Client: How does a nanobody grip a helical surface where greasy side chains sit among charged and polar ones? The target is an AP2 domain-containing protein from Klebsiella.

Target sequence: MSNVGMQKNNSSGFIGVFWASREAKWMAVVAHNKKNIRLGMFDCPIQAALAYNAGALKYHGSYAQKKVEINIKAIELARAE

Starting nanobody: QVQLQESGGGLVQAGGSLRLSCVASGRTISSDFTVWFRQAPGKERKFVAAIYIGETYYAESVKGRFTISRDNAKNTVHLQMNSLKPEDTAVYYCHSIDAYTGAGYWGKGTQVTVSS

Co-folded model of the target and the binder:
């Protein structure tokens, strides 16, 4: 249950980053105490991924380490292309 | 051109201390998401510590022993490493990510070797 942010339909390639079609922006979301906390909306999914990483470290501390590392690797791969 | 340069690595006995520095040139990194990673031979690169704005974050294995800090006047991020263990032996890399553009910059790494 702790990995809800990795569930179905995450097409961004980044944990906690979702397309908000109404706003035409990328939204960063972290789950905390069974609620979704909106961390912001961004024109670039990489900015949303960084916002997720900061929020995940803020709310989950050491439990966020793996997800943060996954997103950092994904950002590195996206920038290399 | 943006460059990150790590320094402060070396050989130290277990229980000792080292202070790593990551000095940036070509842009200001004071608002970046800046991360120290380390990579031991034959292993994957692992997160050590991060600093973003006024907040700091640590891997559980280094919490209480390592301190990340920022010196904006020198455009530098530091990693103070105390109570070093042989398990801390690795190449340490600085990675700084522009919070506005997502552009990321890597240093070339600095070797830390902790002997028993």
């Amino acid at each position: 249950m702790s990995n809800v942010g990795m569930q179905k339909n995450n097409s961004s390639g980044f944990i906690g980053v979702f397309w908000a079609s109404r706003e035409a922006k990328w939204m960063a979301v972290v789950a905390h105490n069974k609620k979704n906390i909106r961390l912001g909306m961004f024109d670039c999914p990489i900015q949303a991924a960084l916002a997720y990483n900061a929020g995940a470290l803020k709310y989950h501390g050491s439990y966020a380490q793996k997800k943060v590392e996954i997103n950092i690797k994904a950002i590195e791969l996206a920038r290399a292309e | 051109q943006v460059q990150l340069q790590e320094s402060g690595g070396g050989l130290v006995q277990a229980g000792g201390s080292l202070r790593l520095s990551c000095v940036a040139s070509g842009r200001t990194i004071s608002s970046d998401f800046t991360v120290w990673f380390r990579q031991a031979p034959g292993k994957e690169r692992k997160f050590v510590a991060a600093i973003y704005i006024g907040e700091t974050y640590y891997a559980e294995s280094v919490k209480g022993r390592f301190t990340i800090s920022r010196d904006n006047a020198k455009n530098t991020v530091h990693l103070q490493m105390n109570s070093l263990k042989p398990e801390d032996t690795a190449v340490y890399y600085c990675h700084s990510i522009d919070a506005y553009t997502g552009a990321g910059y890597w240093g070339k790494g600095t070797q830390v070797t902790v002997s028993s």

Consultant: It has to cover the nonpolar patch without stranding polar groups away from water. Numbering each chain sequentially, without an antibody scheme, the target offers L50, A54, L57 and I72 for packing, alongside Q47, K58, Q65, E69 and R79. All structures and binding effects here are model predictions, not laboratory measurements.

Client: What does A103->F do? That alanine in the binder's CDR3 only grazes target R79.

Consultant: The prediction is essentially unchanged, so the starting design remains the current lead. The new ring lies against R79, and binder F47 picks up target L57, without a clear net benefit.

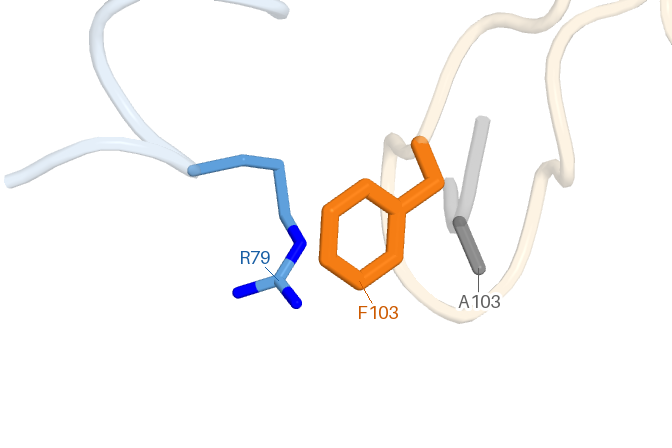
A103->F beside target R79, with the old side chain gray, the new one orange and target residues blue. Dashes in these pictures mark polar contacts in a single prediction; a bond that most other predictions lack is treated as absent in the text.

Client: And F33->L in CDR1, where the phenylalanine rests on target L50, N53 and A54?

Consultant: That is predicted to destabilize the complex, and no reliable binding arrangement emerges. Leucine is also hydrophobic, so the patch probably needs the breadth and flat shape of the ring.

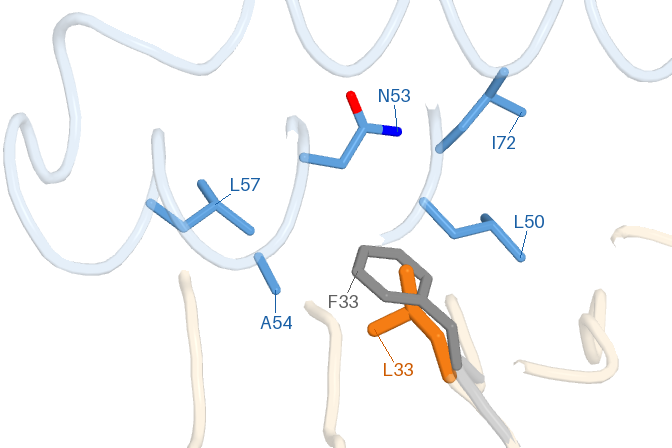
F33->L, superimposed on the earlier pose, with target L50, N53, A54, L57 and I72.

Client: In CDR2, Y52 leans on target A54. How does Y52->V fare?

Consultant: It comes out behind in the prediction, and the binder's placement becomes uncertain. A short, branched valine may be unable to reach the surface that tyrosine covers.

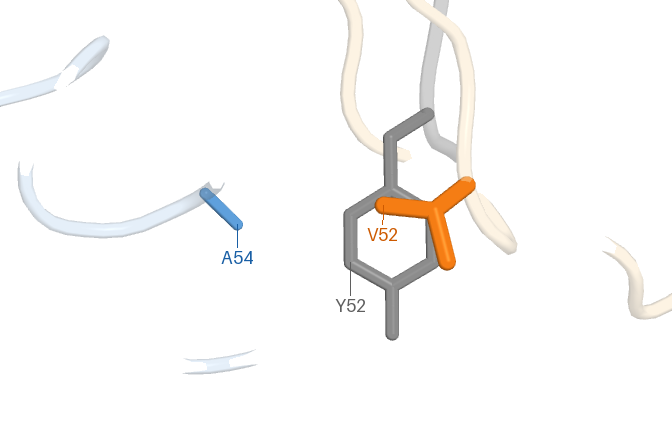
Y52->V near target A54.

Client: What about V35->Y + Y100->F? Binder V35 sits against target I72, and the backbone of Y100 in CDR3 hydrogen-bonds to target Q47.

Consultant: The result is about level, and neither change is kept. Y35 only brushes N53, and F100 only brushes Q47. Binder F47 gains L57 and T101 gains a backbone hydrogen bond to R79, while F33 loses N53 and Y52 loses A54. The gains and losses may cancel.

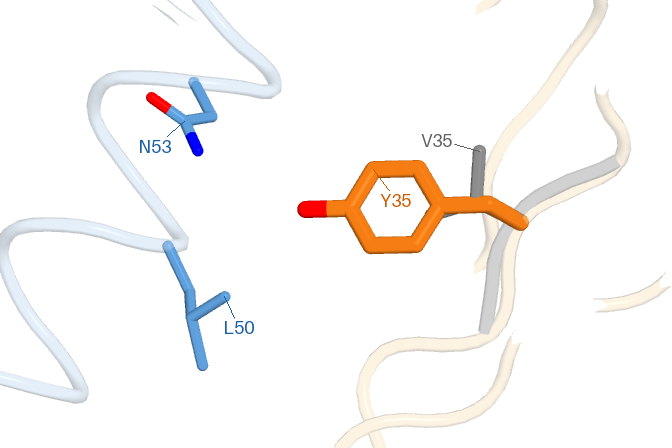
V35->Y near target L50 and N53, with the old binder superimposed on the new pose.

Client: Y57 in the binder's CDR2 touches target L57. What happens with Y57->F?

Consultant: The modelled interface improves, making this the current lead. F57 contacts target A54, L57 and K58. Binder F47 also reaches L57, Y52 reaches L50 and I97 reaches I72, although the Y100 hydrogen bond to Q47 disappears. Without its hydroxyl, the ring plausibly settles more easily against nonpolar surface, which can include the carbon chain of a lysine.

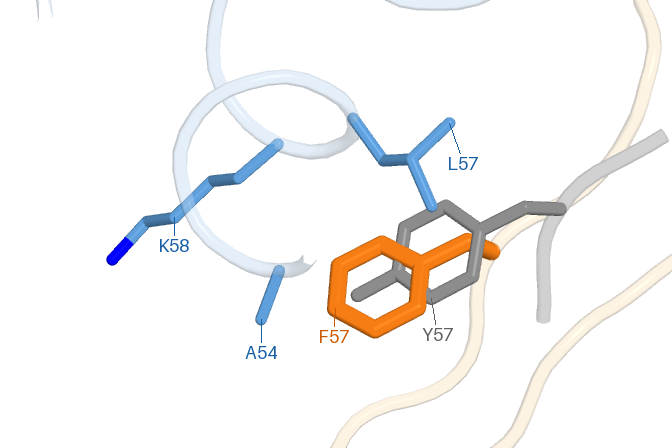
Y57->F with target A54, L57 and K58.

Client: Then F57->V + T101->S? The ring covers target A54, L57 and K58, while T101 in CDR3 skims target I46 and R79.

Consultant: The pair is favored by the calculation and carries forward. V57 keeps L57 and K58 but gives up A54, S101 makes a backbone hydrogen bond to R79, and binder Y52 adds target A51. The smaller serine may let the loop approach R79, but the two changes cannot be credited separately.

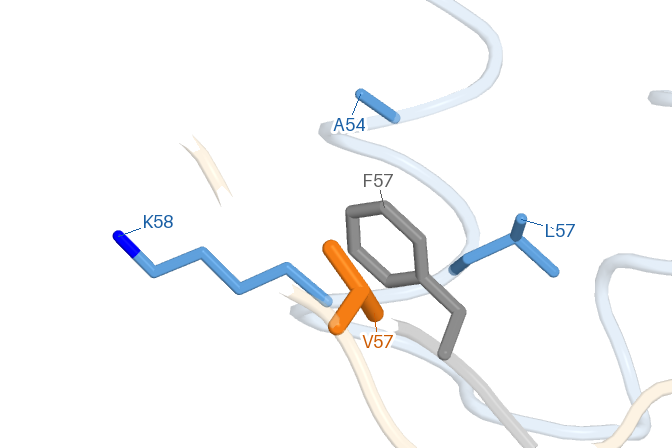
F57->V with target A54, L57 and K58.

Client: How about F33->S + A99->I? F33 lies on target L50, N53 and A54, and A99 in CDR3 lightly meets target I46, Q47 and L50.

Consultant: This design falls far behind in the prediction, with no dependable pose. Serine would leave much of the greasy patch uncovered, consistent with the leucine result at 33. Isoleucine might also crowd the loop, though its share is unknown.

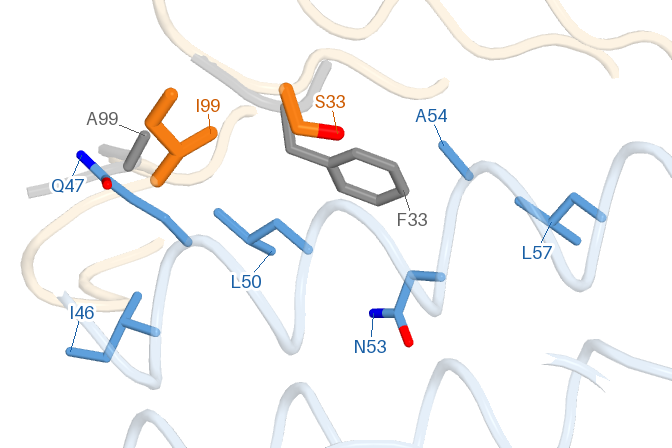
F33->S + A99->I, superimposed on the earlier pose, with target I46, Q47, L50, N53, A54 and L57.

Client: And F33->Y + Y52->S + A103->T? F33 has those same partners, Y52 now covers target L50, A51 and A54, and A103 is just within reach of R79.

Consultant: The calculation strongly disfavors it and cannot place the binder with confidence. A hydroxyl at 33 could be awkward to bury, and serine at 52 removes a large packing surface. With all these changes together, the cause stays unresolved.

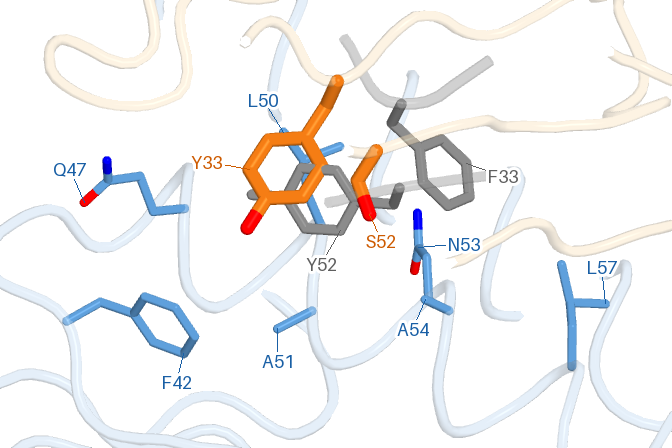
F33->Y + Y52->S with target F42, Q47, L50, A51, N53, A54 and L57.

Client: I97 in CDR3 packs against target L50 and I72. What does I97->T do?

Consultant: It is predicted to stabilize the complex and joins the current lead. T97 retains L50 and lets go of I72, while binder F33 gains target V68. Threonine is branched like isoleucine but smaller, so it may leave room for the neighboring ring to seat better. More hydrophobic bulk does not always help, even beside a nonpolar patch.

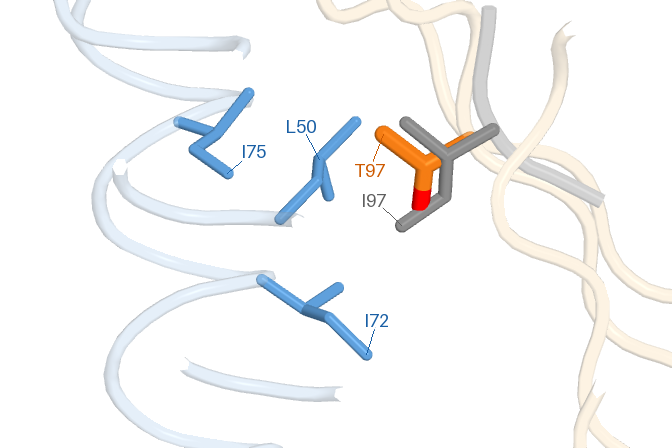
I97->T with target L50, I72 and I75.

Client: In this design, binder A103 rests against target R79. What about A103->W?

Consultant: The modelled interface deteriorates, so alanine stays. Tryptophan packs on R79 too, and the contacts do not explain the loss. Aromatic rings can pair well with arginine, but neither ring tried here brings a predicted advantage.

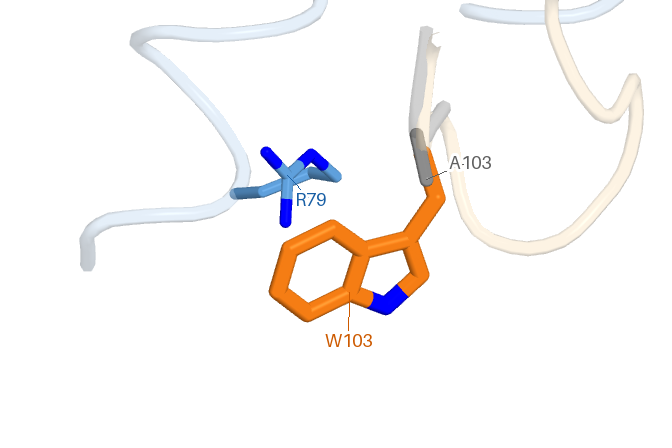
A103->W beside target R79.

Client: Binder Y100 makes only glancing contact with target I46 and Q47. How does Y100->G turn out?

Consultant: It is disfavored by the calculation. Glycine has no lasting contact with the target. Even light coverage by the ring may count, or glycine may make CDR3 too flexible.

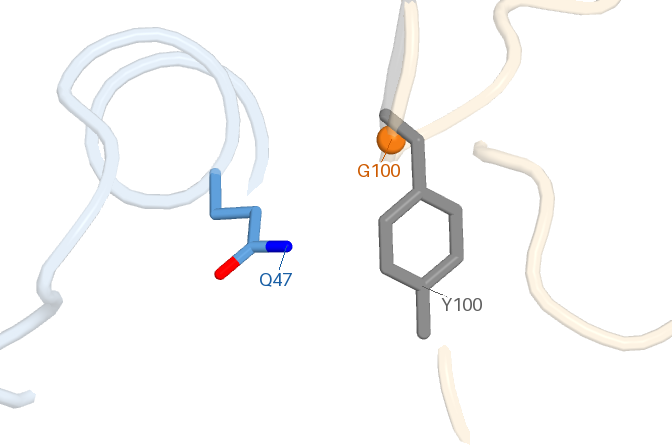
Y100->G near target Q47.

Client: What of Y52->N + A99->G + G102->D? Y52 covers target L50, A51 and A54. A99 skims I46, Q47 and L50, and G102 skims I46, I75, E76 and R79.

Consultant: It is predicted to destabilize the complex severely, leaving no trustworthy pose. Losing the ring at 52 is a reasonable suspect, given the valine result. A looser loop or an aspartate near target E76 could also contribute.

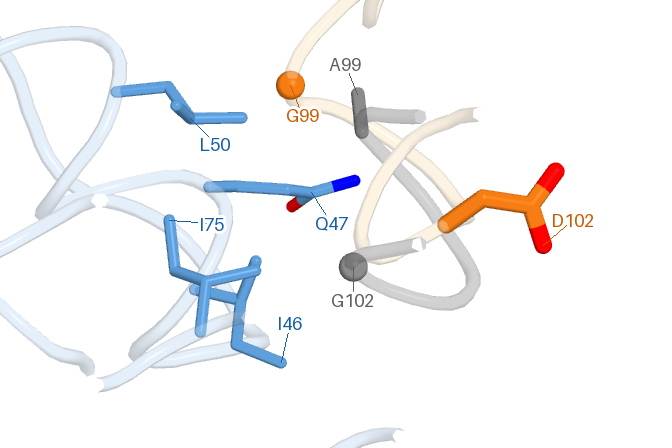
A99->G + G102->D with target I46, Q47, L50 and I75.

Client: And V57->S + G102->R + A103->L? Binder V57 contacts target L57 and K58, G102 has those faint contacts, and A103 rests on R79.

Consultant: That combination comes out behind the current lead in the prediction. S57 keeps only L57. R102 packs on I46 and R79 and makes a backbone hydrogen bond to R79, which L103 also touches. Elsewhere, binder F33 gains target L57, F37 gains E69 and F47 gains G61. Lost nonpolar cover at 57, or a positive charge beside R79, might outweigh these additions.

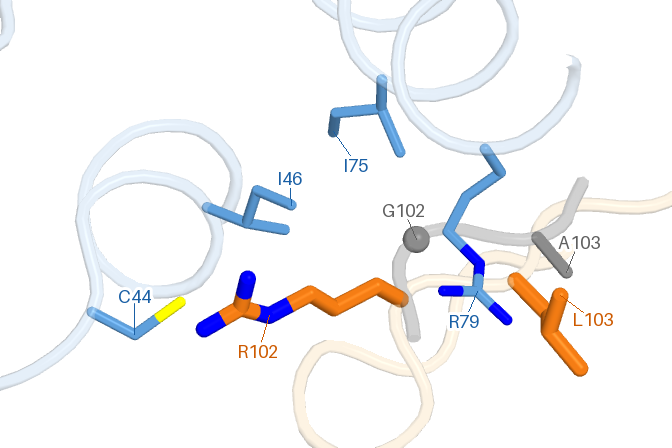
G102->R + A103->L with target C44, I46, I75 and R79.

Client: What does Y52->R do on its own, replacing the ring over target L50, A51 and A54?

Consultant: The modelled interface deteriorates sharply. Arginine still reaches A51 and A54 but loses L50, and binder F33 loses V68. Length alone seems insufficient here: a flexible, charged side chain is probably a poor cover for leucine and alanines.

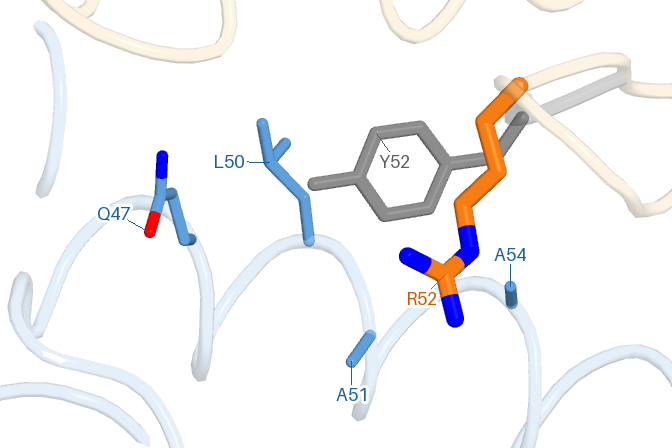
Y52->R with target Q47, L50, A51 and A54.

Client: And Y100->F alone, where the tyrosine brushes target I46 and Q47?

Consultant: The calculation finds little difference, and the current lead keeps tyrosine. Phenylalanine makes the same light contacts. Taken with the glycine result, this suggests that the body of the side chain matters and the hydroxyl is dispensable.

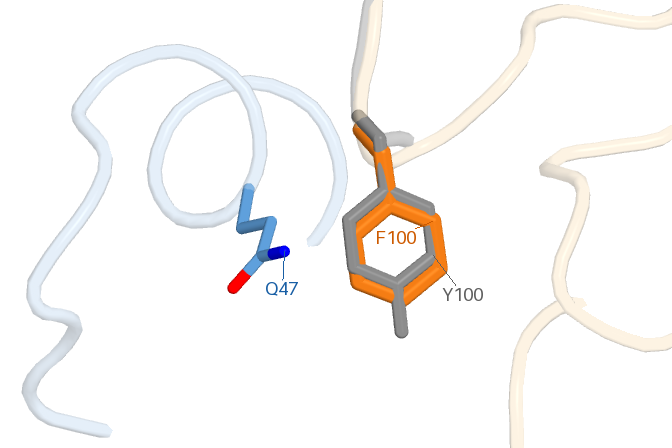
Y100->F near target Q47.

Client: How does S31->T + I53->D + V57->F fare? Binder S31 in CDR1 and I53 in CDR2 have no persistent target contact, while V57 touches target L57 and K58.

Consultant: It comes out ahead in the prediction and becomes the current lead. T31 and D53 also make no steady contact, while F57 adds A54 to L57 and K58. Binder F37 gains E69, and Y52 loses A51 and A54. The ring's wider coverage is a plausible reason, but the other changes could act through loop shape, so none earns sole credit.

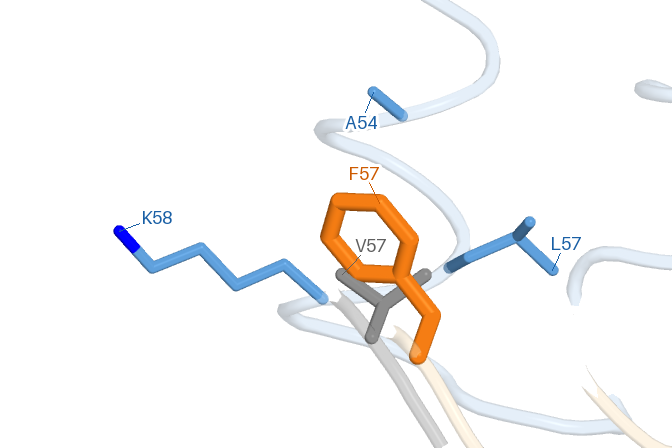
V57->F with target A54, L57 and K58.

Client: Which design is best overall?

Consultant: That one, which carries S31->T + I53->D + Y57->F + I97->T + T101->S relative to the start. It comes out far ahead of the starting design in the prediction, with a confidently modelled interface.

Final sequence: QVQLQESGGGLVQAGGSLRLSCVASGRTISTDFTVWFRQAPGKERKFVAAIYDGETFYAESVKGRFTISRDNAKNTVHLQMNSLKPEDTAVYYCHSTDAYSGAGYWGKGTQVTVSS

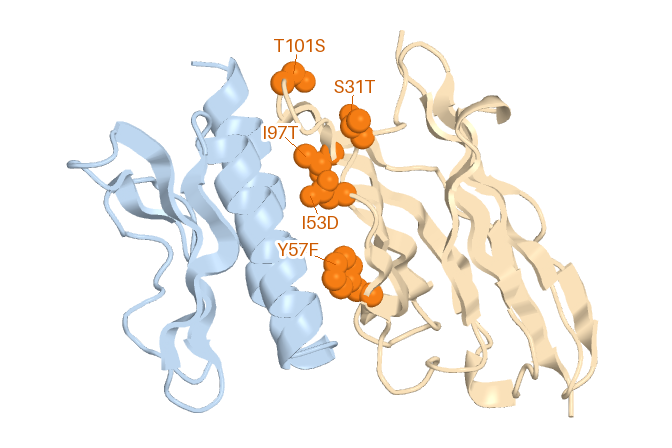
The whole final complex, with the target pale blue, the binder pale orange and side chains that differ from the start as orange spheres.

Client: So what does this target want from a binder?

Consultant: The predictions favor aromatic cover over its nonpolar helical surface. Binder F33 is central, spanning target L50, N53, A54, L57, V68 and I72, with Y52 also on L50. Position 57 suits a nonpolar side chain against target L57 and K58: phenylalanine beats tyrosine, and valine also appears in a favored design. In CDR3, the calculation prefers threonine to isoleucine at 97 and accepts either tyrosine or phenylalanine at 100, with the S101 backbone and a small A103 meeting R79.

The framework contributes too, though these residues are never varied. Binder F37 and F47 pack on target Q65, F47 also covers L57, and R45 forms a salt bridge with E69.

The predictions argue against replacing F33, putting small or charged residues at 52, glycine at 100 or tryptophan at 103. They favor preserving the central rings and fitting their neighbors around them, since added bulk or extra contacts alone do not reliably improve the modelled complex.